Side-chain preferences of a nanobody against a JetD domain protein

The target was a Wadjet protein JetD C-terminal domain-containing protein from Corynebacterium. Its site combined a largely helical, tyrosine-rich surface with neighboring loops and charged residues. All structures and binding outcomes were predicted from models of the complex, and none was measured.

Target sequence: MPPSHRWLASKVVLYWEDLDSYGLYILDTVRKYLPHTRSVLMDIDTARDHDALAVEEPNPSRFTPARLTSGEADALDYLRSHSAGGCLRIEQERIVFDYAVERLRGV

Starting nanobody (VHH, 116 residues): QVQLVESGGGLVQPGGRLRLSCAASGFTFSQSFMQWYRQSPGTERELVAAIIVGLGLPDYGDSVKGRFTISRDNAKTTVYLEMNSLKPEDTATYYCSAVYRSNPYWGRGTQVTVSS

The predicted pose of the binder on its target:
Amino acid sequence: MPPSHRWLASKVVLYWEDLDSYGLYILDTVRKYLPHTRSVLMDIDTARDHDALAVEEPNPSRFTPARLTSGEADALDYLRSHSAGGCLRIEQERIVFDYAVERLRGV
Amino acid sequence: QVQLVESGGGLVQPGGRLRLSCAASGFTFSQSFMQWYRQSPGTERELVAAIIVGLGLPDYGDSVKGRFTISRDNAKTTVYLEMNSLKPEDTATYYCSAVYRSNPYWGRGTQVTVSS
């Protein structure tokens, strides 16, 4: 039986949180240690497709991204620029059930 | 009832050390993102350090890298900030913050003064 620690080191980690500054900050931090982490529905296309669901994020982070994909970094820029000095939040619970189910079915 | 209670602040000479504690209750500690912020009069709050509690993964602001260490004790639901090589510019009120279920919570703060 192969060592369990080598099995874990080769796994792709999926990350899915609210699309907001803290969700992206946590992803950035996770990617420092787990560089193959892939986000689910946390990119610019998702942000634009769900703009009508956006609300103000309370007390957003001002972190500077270092380990986001271009799509994720563009999402952060989008959310920040469409808020008056803060950041928008798109709750994954609001967008996600129908959209995520379609993705999980592999269509 | 989320509660965040900071302790361990005080007066220390430059080059000194302090350890701050943040005792947390009222939420699932392992599912939180815990942070230390600091603020001096007339300035905005500055992120000092953060930790993904469930994974034990830290992050640091540039001004404290190599000098400060964030850690947690799951059994005590407590986050620590070990501060070494303290400088007068580290003088501030230090606030513990928890992000839990996308909501930030704040402690009352503890004063750290670094002075000759």

Numbering ran sequentially along each chain rather than by an antibody scheme. Each trial made one substitution in the reference, the best binder up to that point, which was initially the starting design.

Trial 1 changed S to R at position 102 in CDR3, where serine hydrogen-bonded to target D18 and made a backbone hydrogen bond with target R89. The substitution appeared to leave predicted binding about the same, and the reference stood. Arginine kept the backbone bond and formed salt bridges with target D18, E91 and E93. However, binder Q35 lost its hydrogen bond to target Y22 and binder D59 its packing against target Y25, possibly offsetting the gain.

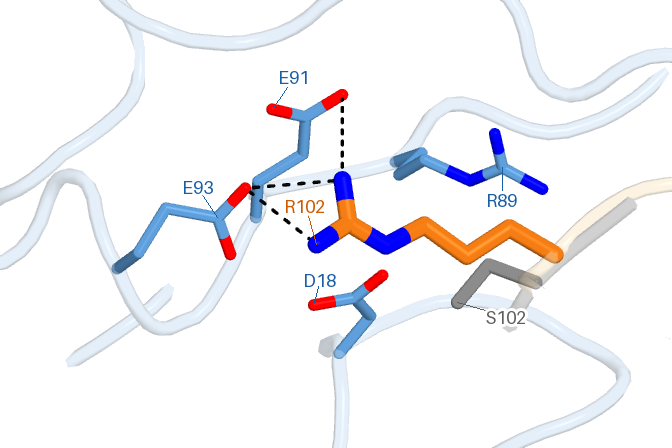
S to R at position 102 near target D18, R89, E91 and E93, with the old side chain gray, the new one orange and target residues blue. Dashes in these pictures mark polar contacts in a single prediction; the text follows the consensus of the predictions, so the two can differ.

Trial 2 changed L to F at position 57 in CDR2, where leucine lay against target Y33. Computationally, this binder bound far more favorably and became the reference. Phenylalanine kept that contact and also reached target L34, suggesting that a broad ring covered this hydrophobic patch more fully.

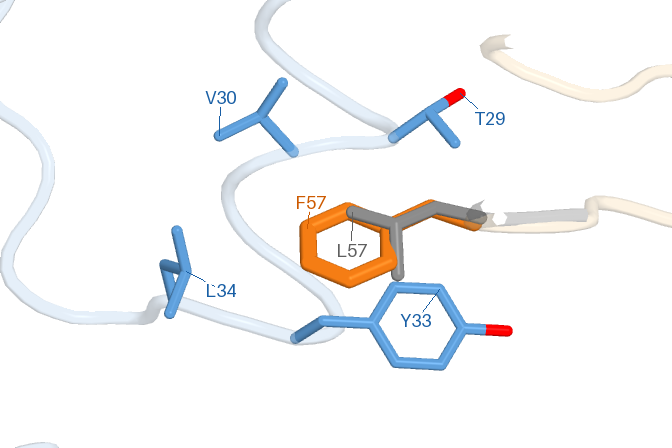
L to F at position 57, with target T29, V30, Y33 and L34.

Trial 3 changed P to L at position 104 in CDR3, where proline touched target P58 and N59. The modeled complex showed improved binding, and leucine was carried forward. It touched only target N59, so the contacts did not explain the gain.

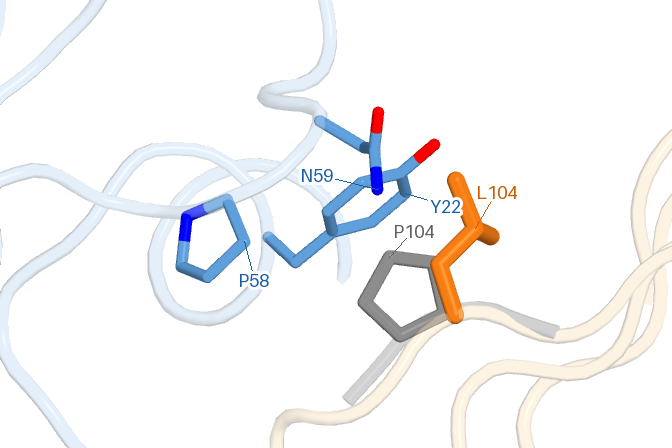
P to L at position 104, with target Y22, P58 and N59.

Trial 4 changed D to M at position 59 in CDR2. In the reference, aspartate hydrogen-bonded to target Y25 and formed a salt bridge with target K32. Our model suggested that the substitution greatly hindered recognition, and it was dropped. The binder could not be placed reliably, plausibly because uncharged methionine could not replace those polar bonds.

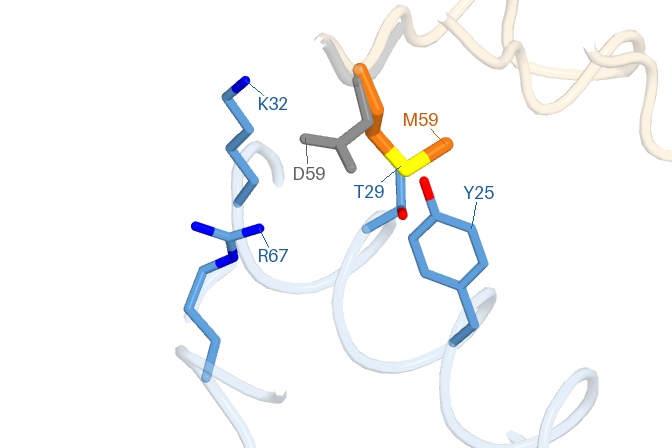
D to M at position 59, overlaid on the reference pose, with target Y25, T29, K32 and R67.

Trial 5 changed F to L at position 33 in CDR1, where the ring rested against target Y22, Y25 and I26. The substitution appeared to impair predicted binding and was not kept. Leucine touched the same residues, and binder A50 gained contact with target Y25, but binder L47 lost contact with that tyrosine and binder I52 with target V30. The smaller side chain may have altered how its neighbors sat.

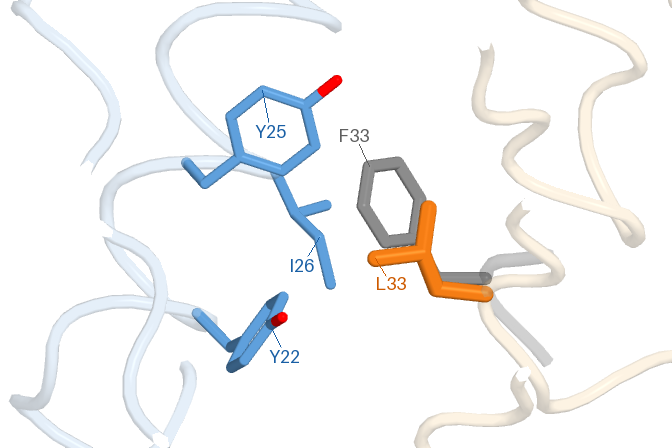
F to L at position 33, with target Y22, Y25 and I26.

Trial 6 changed A to V at position 50 in CDR2, where alanine only grazed target Y25. Computationally, the variant bound far less favorably, so alanine stayed. No dependable binding geometry emerged, and the branched side chain may have crowded the tyrosine.

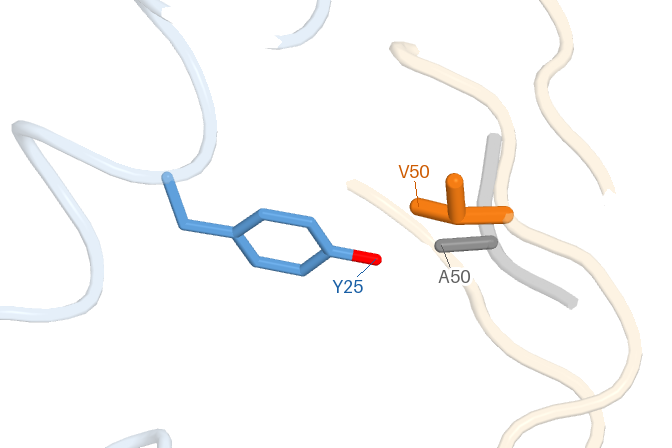
A to V at position 50, with target Y25.

Trial 7 changed Q to F at position 35 in CDR1, where glutamine both touched and hydrogen-bonded to target Y22. The modeled complex showed severely impaired binding, and glutamine was retained. The variant's placement was uncertain, but phenylalanine was bulkier and could not supply the side-chain hydrogen bond, either of which might have mattered.

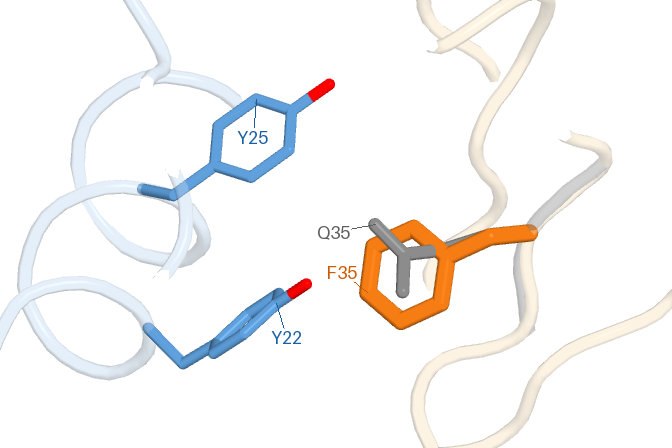
Q to F at position 35, overlaid on the reference pose, with target Y22 and Y25.

Trial 8 changed D to W at position 59, replacing the partner of target Y25 and K32. Our model suggested much poorer recognition, and the reference stood. The complex could not be modeled with confidence. Tryptophan's large ring apparently did not compensate for the missing carboxylate.

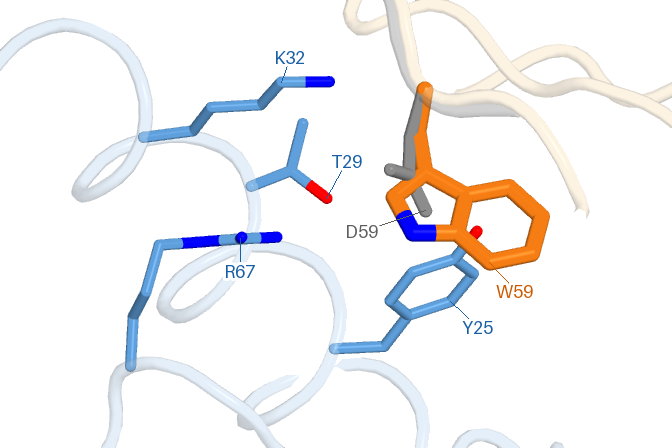
D to W at position 59, overlaid on the reference pose, with target Y25, T29, K32 and R67.

Trial 9 changed F to I at position 57, where the ring contacted target Y33 and L34. The substitution appeared to impair predicted binding severely and was discarded. No reliable pose was obtained. Because leucine had been accommodated here, isoleucine's branching next to the backbone may have added to the cost of losing the ring.

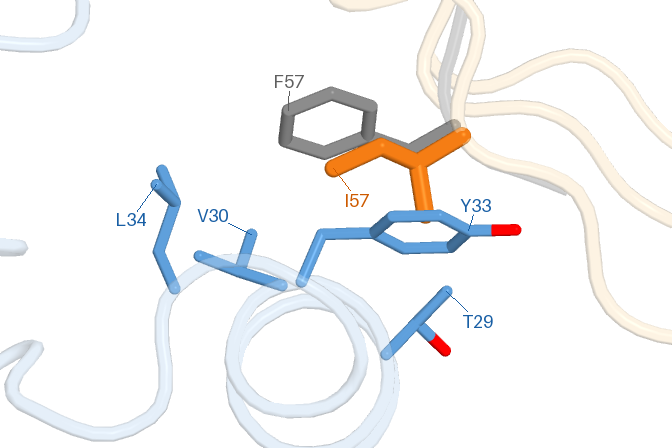
F to I at position 57, with target T29, V30, Y33 and L34.

Trial 10 changed L to H at position 104, where leucine touched target N59. Computationally, this binder bound less favorably, so leucine stayed. Histidine retained that contact and added one with target Y22. As in trial 3, touching more residues did not mean better predicted binding, and the reason remained unclear.

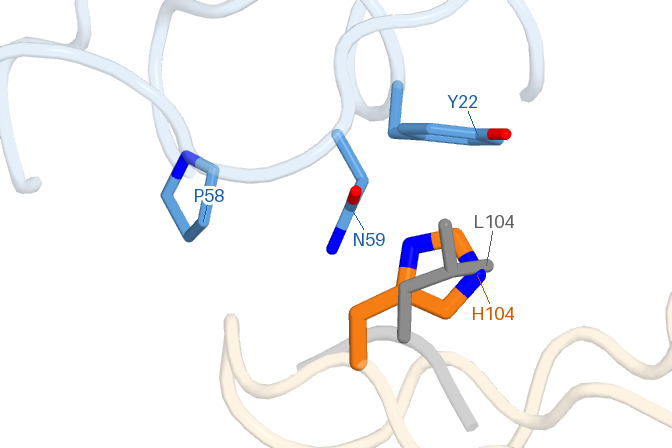
L to H at position 104, with target Y22, P58 and N59.

Trial 11 changed D to V at position 59, beside target Y25 and K32. The modeled complex showed greatly impaired binding, and aspartate was kept. The binder's position was unresolved. Valine was close to aspartate in size, which suggested that excess bulk alone did not explain the earlier losses here.

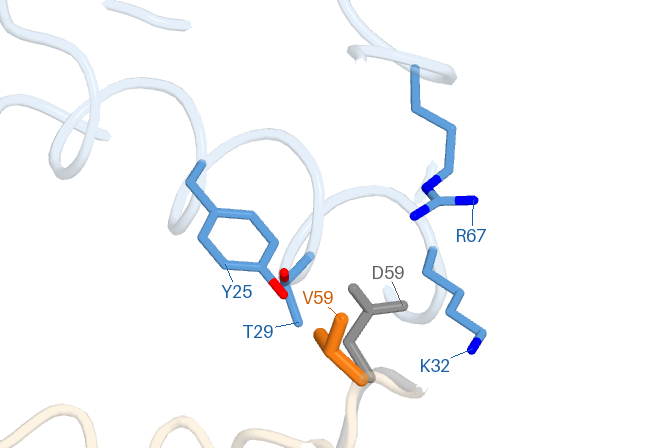
D to V at position 59, overlaid on the reference pose, with target Y25, T29, K32 and R67.

Trial 12 changed D to G at position 59, removing the side chain that bonded to target Y25 and K32. Our model suggested that this greatly hindered recognition, and it was not adopted. Again the pose was unreliable. Replacements ranging from glycine to tryptophan had now fared alike, pointing to the lost carboxylate as the common cause.

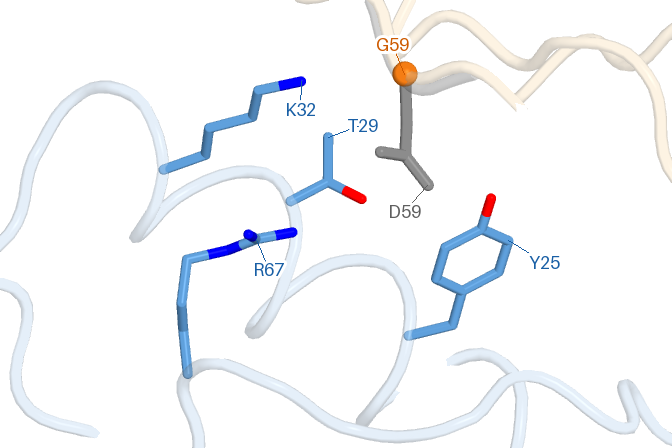
D to G at position 59, overlaid on the reference pose, with target Y25, T29, K32 and R67.

Trial 13 changed Q to R at position 35, the hydrogen-bonding partner of target Y22. The substitution appeared to weaken predicted binding sharply, so glutamine remained. The model offered no trustworthy arrangement. Arginine could donate hydrogen bonds, so this result and trial 7 together suggested a need for the size and geometry of glutamine's neutral amide.

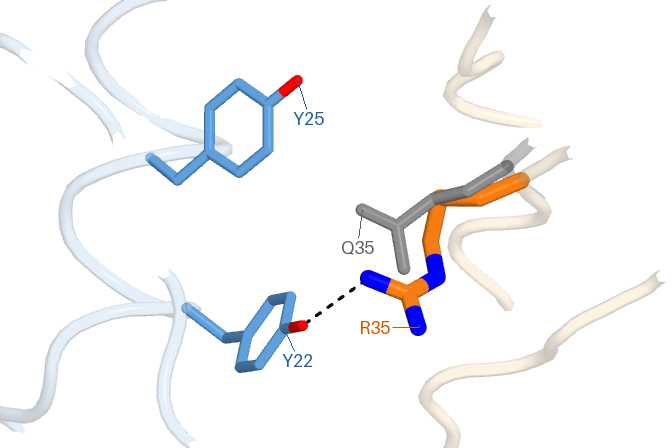
Q to R at position 35, with target Y22 and Y25.

Trial 14 changed S to L at position 102, where serine bonded to target D18 and, through the backbone, to target R89. Computationally, the variant bound less favorably and was set aside. Leucine touched both residues but made neither hydrogen bond, probably a poor exchange on so charged a surface.

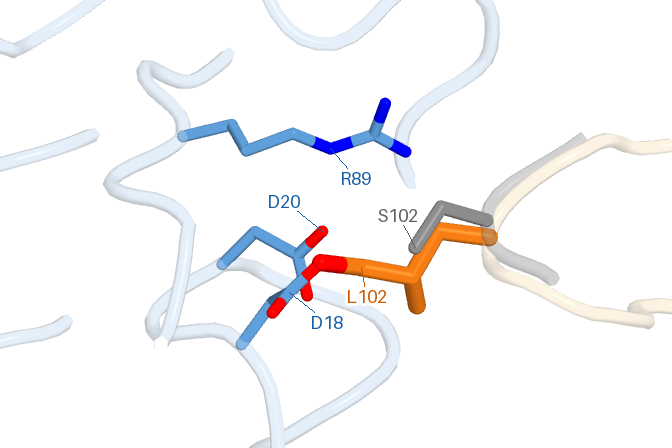
S to L at position 102, with target D18, D20 and R89.

Trial 15 again changed S to R at position 102, facing target D18 and R89, now in a binder carrying F57 and L104. The modeled complex showed improved binding, and this design became the reference. Arginine kept the backbone bond, lay against target D18, R89 and E91, and formed salt bridges with target D18, E91 and E93. These attractions probably outweighed the nearby positive charge of target R89. The losses elsewhere seen in trial 1 did not recur, which may explain the different outcome.

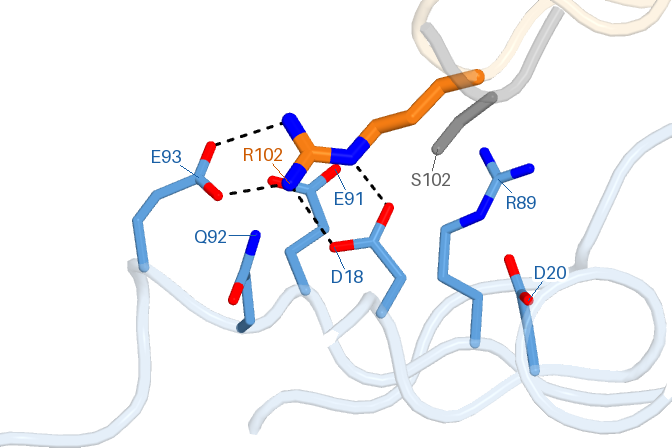
S to R at position 102, with target D18, D20, R89, E91, Q92 and E93.

Trial 16 changed F to L at position 57, where the ring now touched target M1 as well as Y33 and L34. Our model suggested that this reversion hindered recognition, and phenylalanine stayed. Leucine reached only target Y33, supporting the idea that the ring's wider coverage mattered.

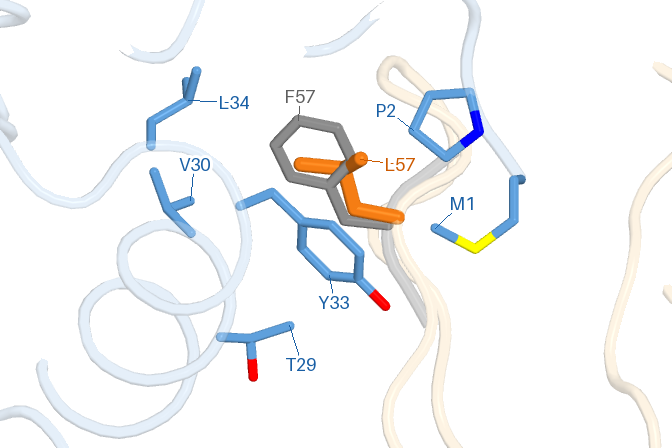
F to L at position 57, with target M1, P2, T29, V30, Y33 and L34.

Trial 17 changed R to D at position 102, where arginine paired with target D18, E91 and E93. The substitution appeared to impair predicted binding and was dropped. Aspartate kept the backbone bond and contact with target R89, but lost the salt bridges and sat near target D18, D20 and E91, which likely repelled it.

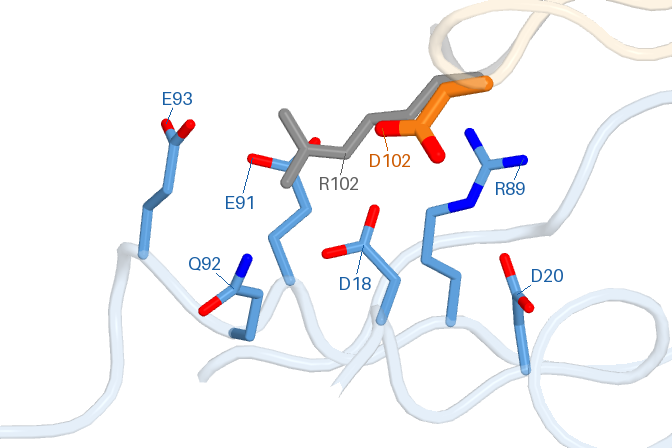
R to D at position 102, with target D18, D20, R89, E91, Q92 and E93.

The best design overall came from trial 15 and carried L to F at position 57, P to L at position 104 and S to R at position 102. It was predicted to bind far better than the starting design, with a confidently modeled interface.

Final sequence: QVQLVESGGGLVQPGGRLRLSCAASGFTFSQSFMQWYRQSPGTERELVAAIIVGLGFPDYGDSVKGRFTISRDNAKTTVYLEMNSLKPEDTATYYCSAVYRRNLYWGRGTQVTVSS

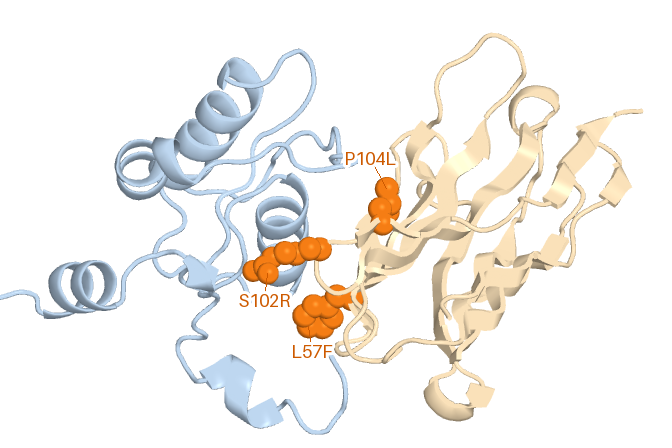
The final complex, with the target pale blue, the binder pale orange and side chains differing from the start as orange spheres.

Taken together, the predictions favored close packing around the target's tyrosines, combined with well-placed polar groups. Binder position 59 called for aspartate to engage target Y25 and K32, and position 35 for glutamine against target Y22. Phenylalanine was preferred at binder position 33, against target Y22, Y25 and I26, and at position 57, against target M1, Y33 and L34. Small alanine suited binder position 50, arginine suited position 102 beside the target's acidic cluster, and leucine led at position 104 for reasons that stayed unclear. The predictions argued most strongly against removing the carboxylate at 59, enlarging 35 or 50, and placing isoleucine at 57. They also disfavored leucine in place of either phenylalanine, histidine at 104, and a hydrophobic or acidic side chain at 102.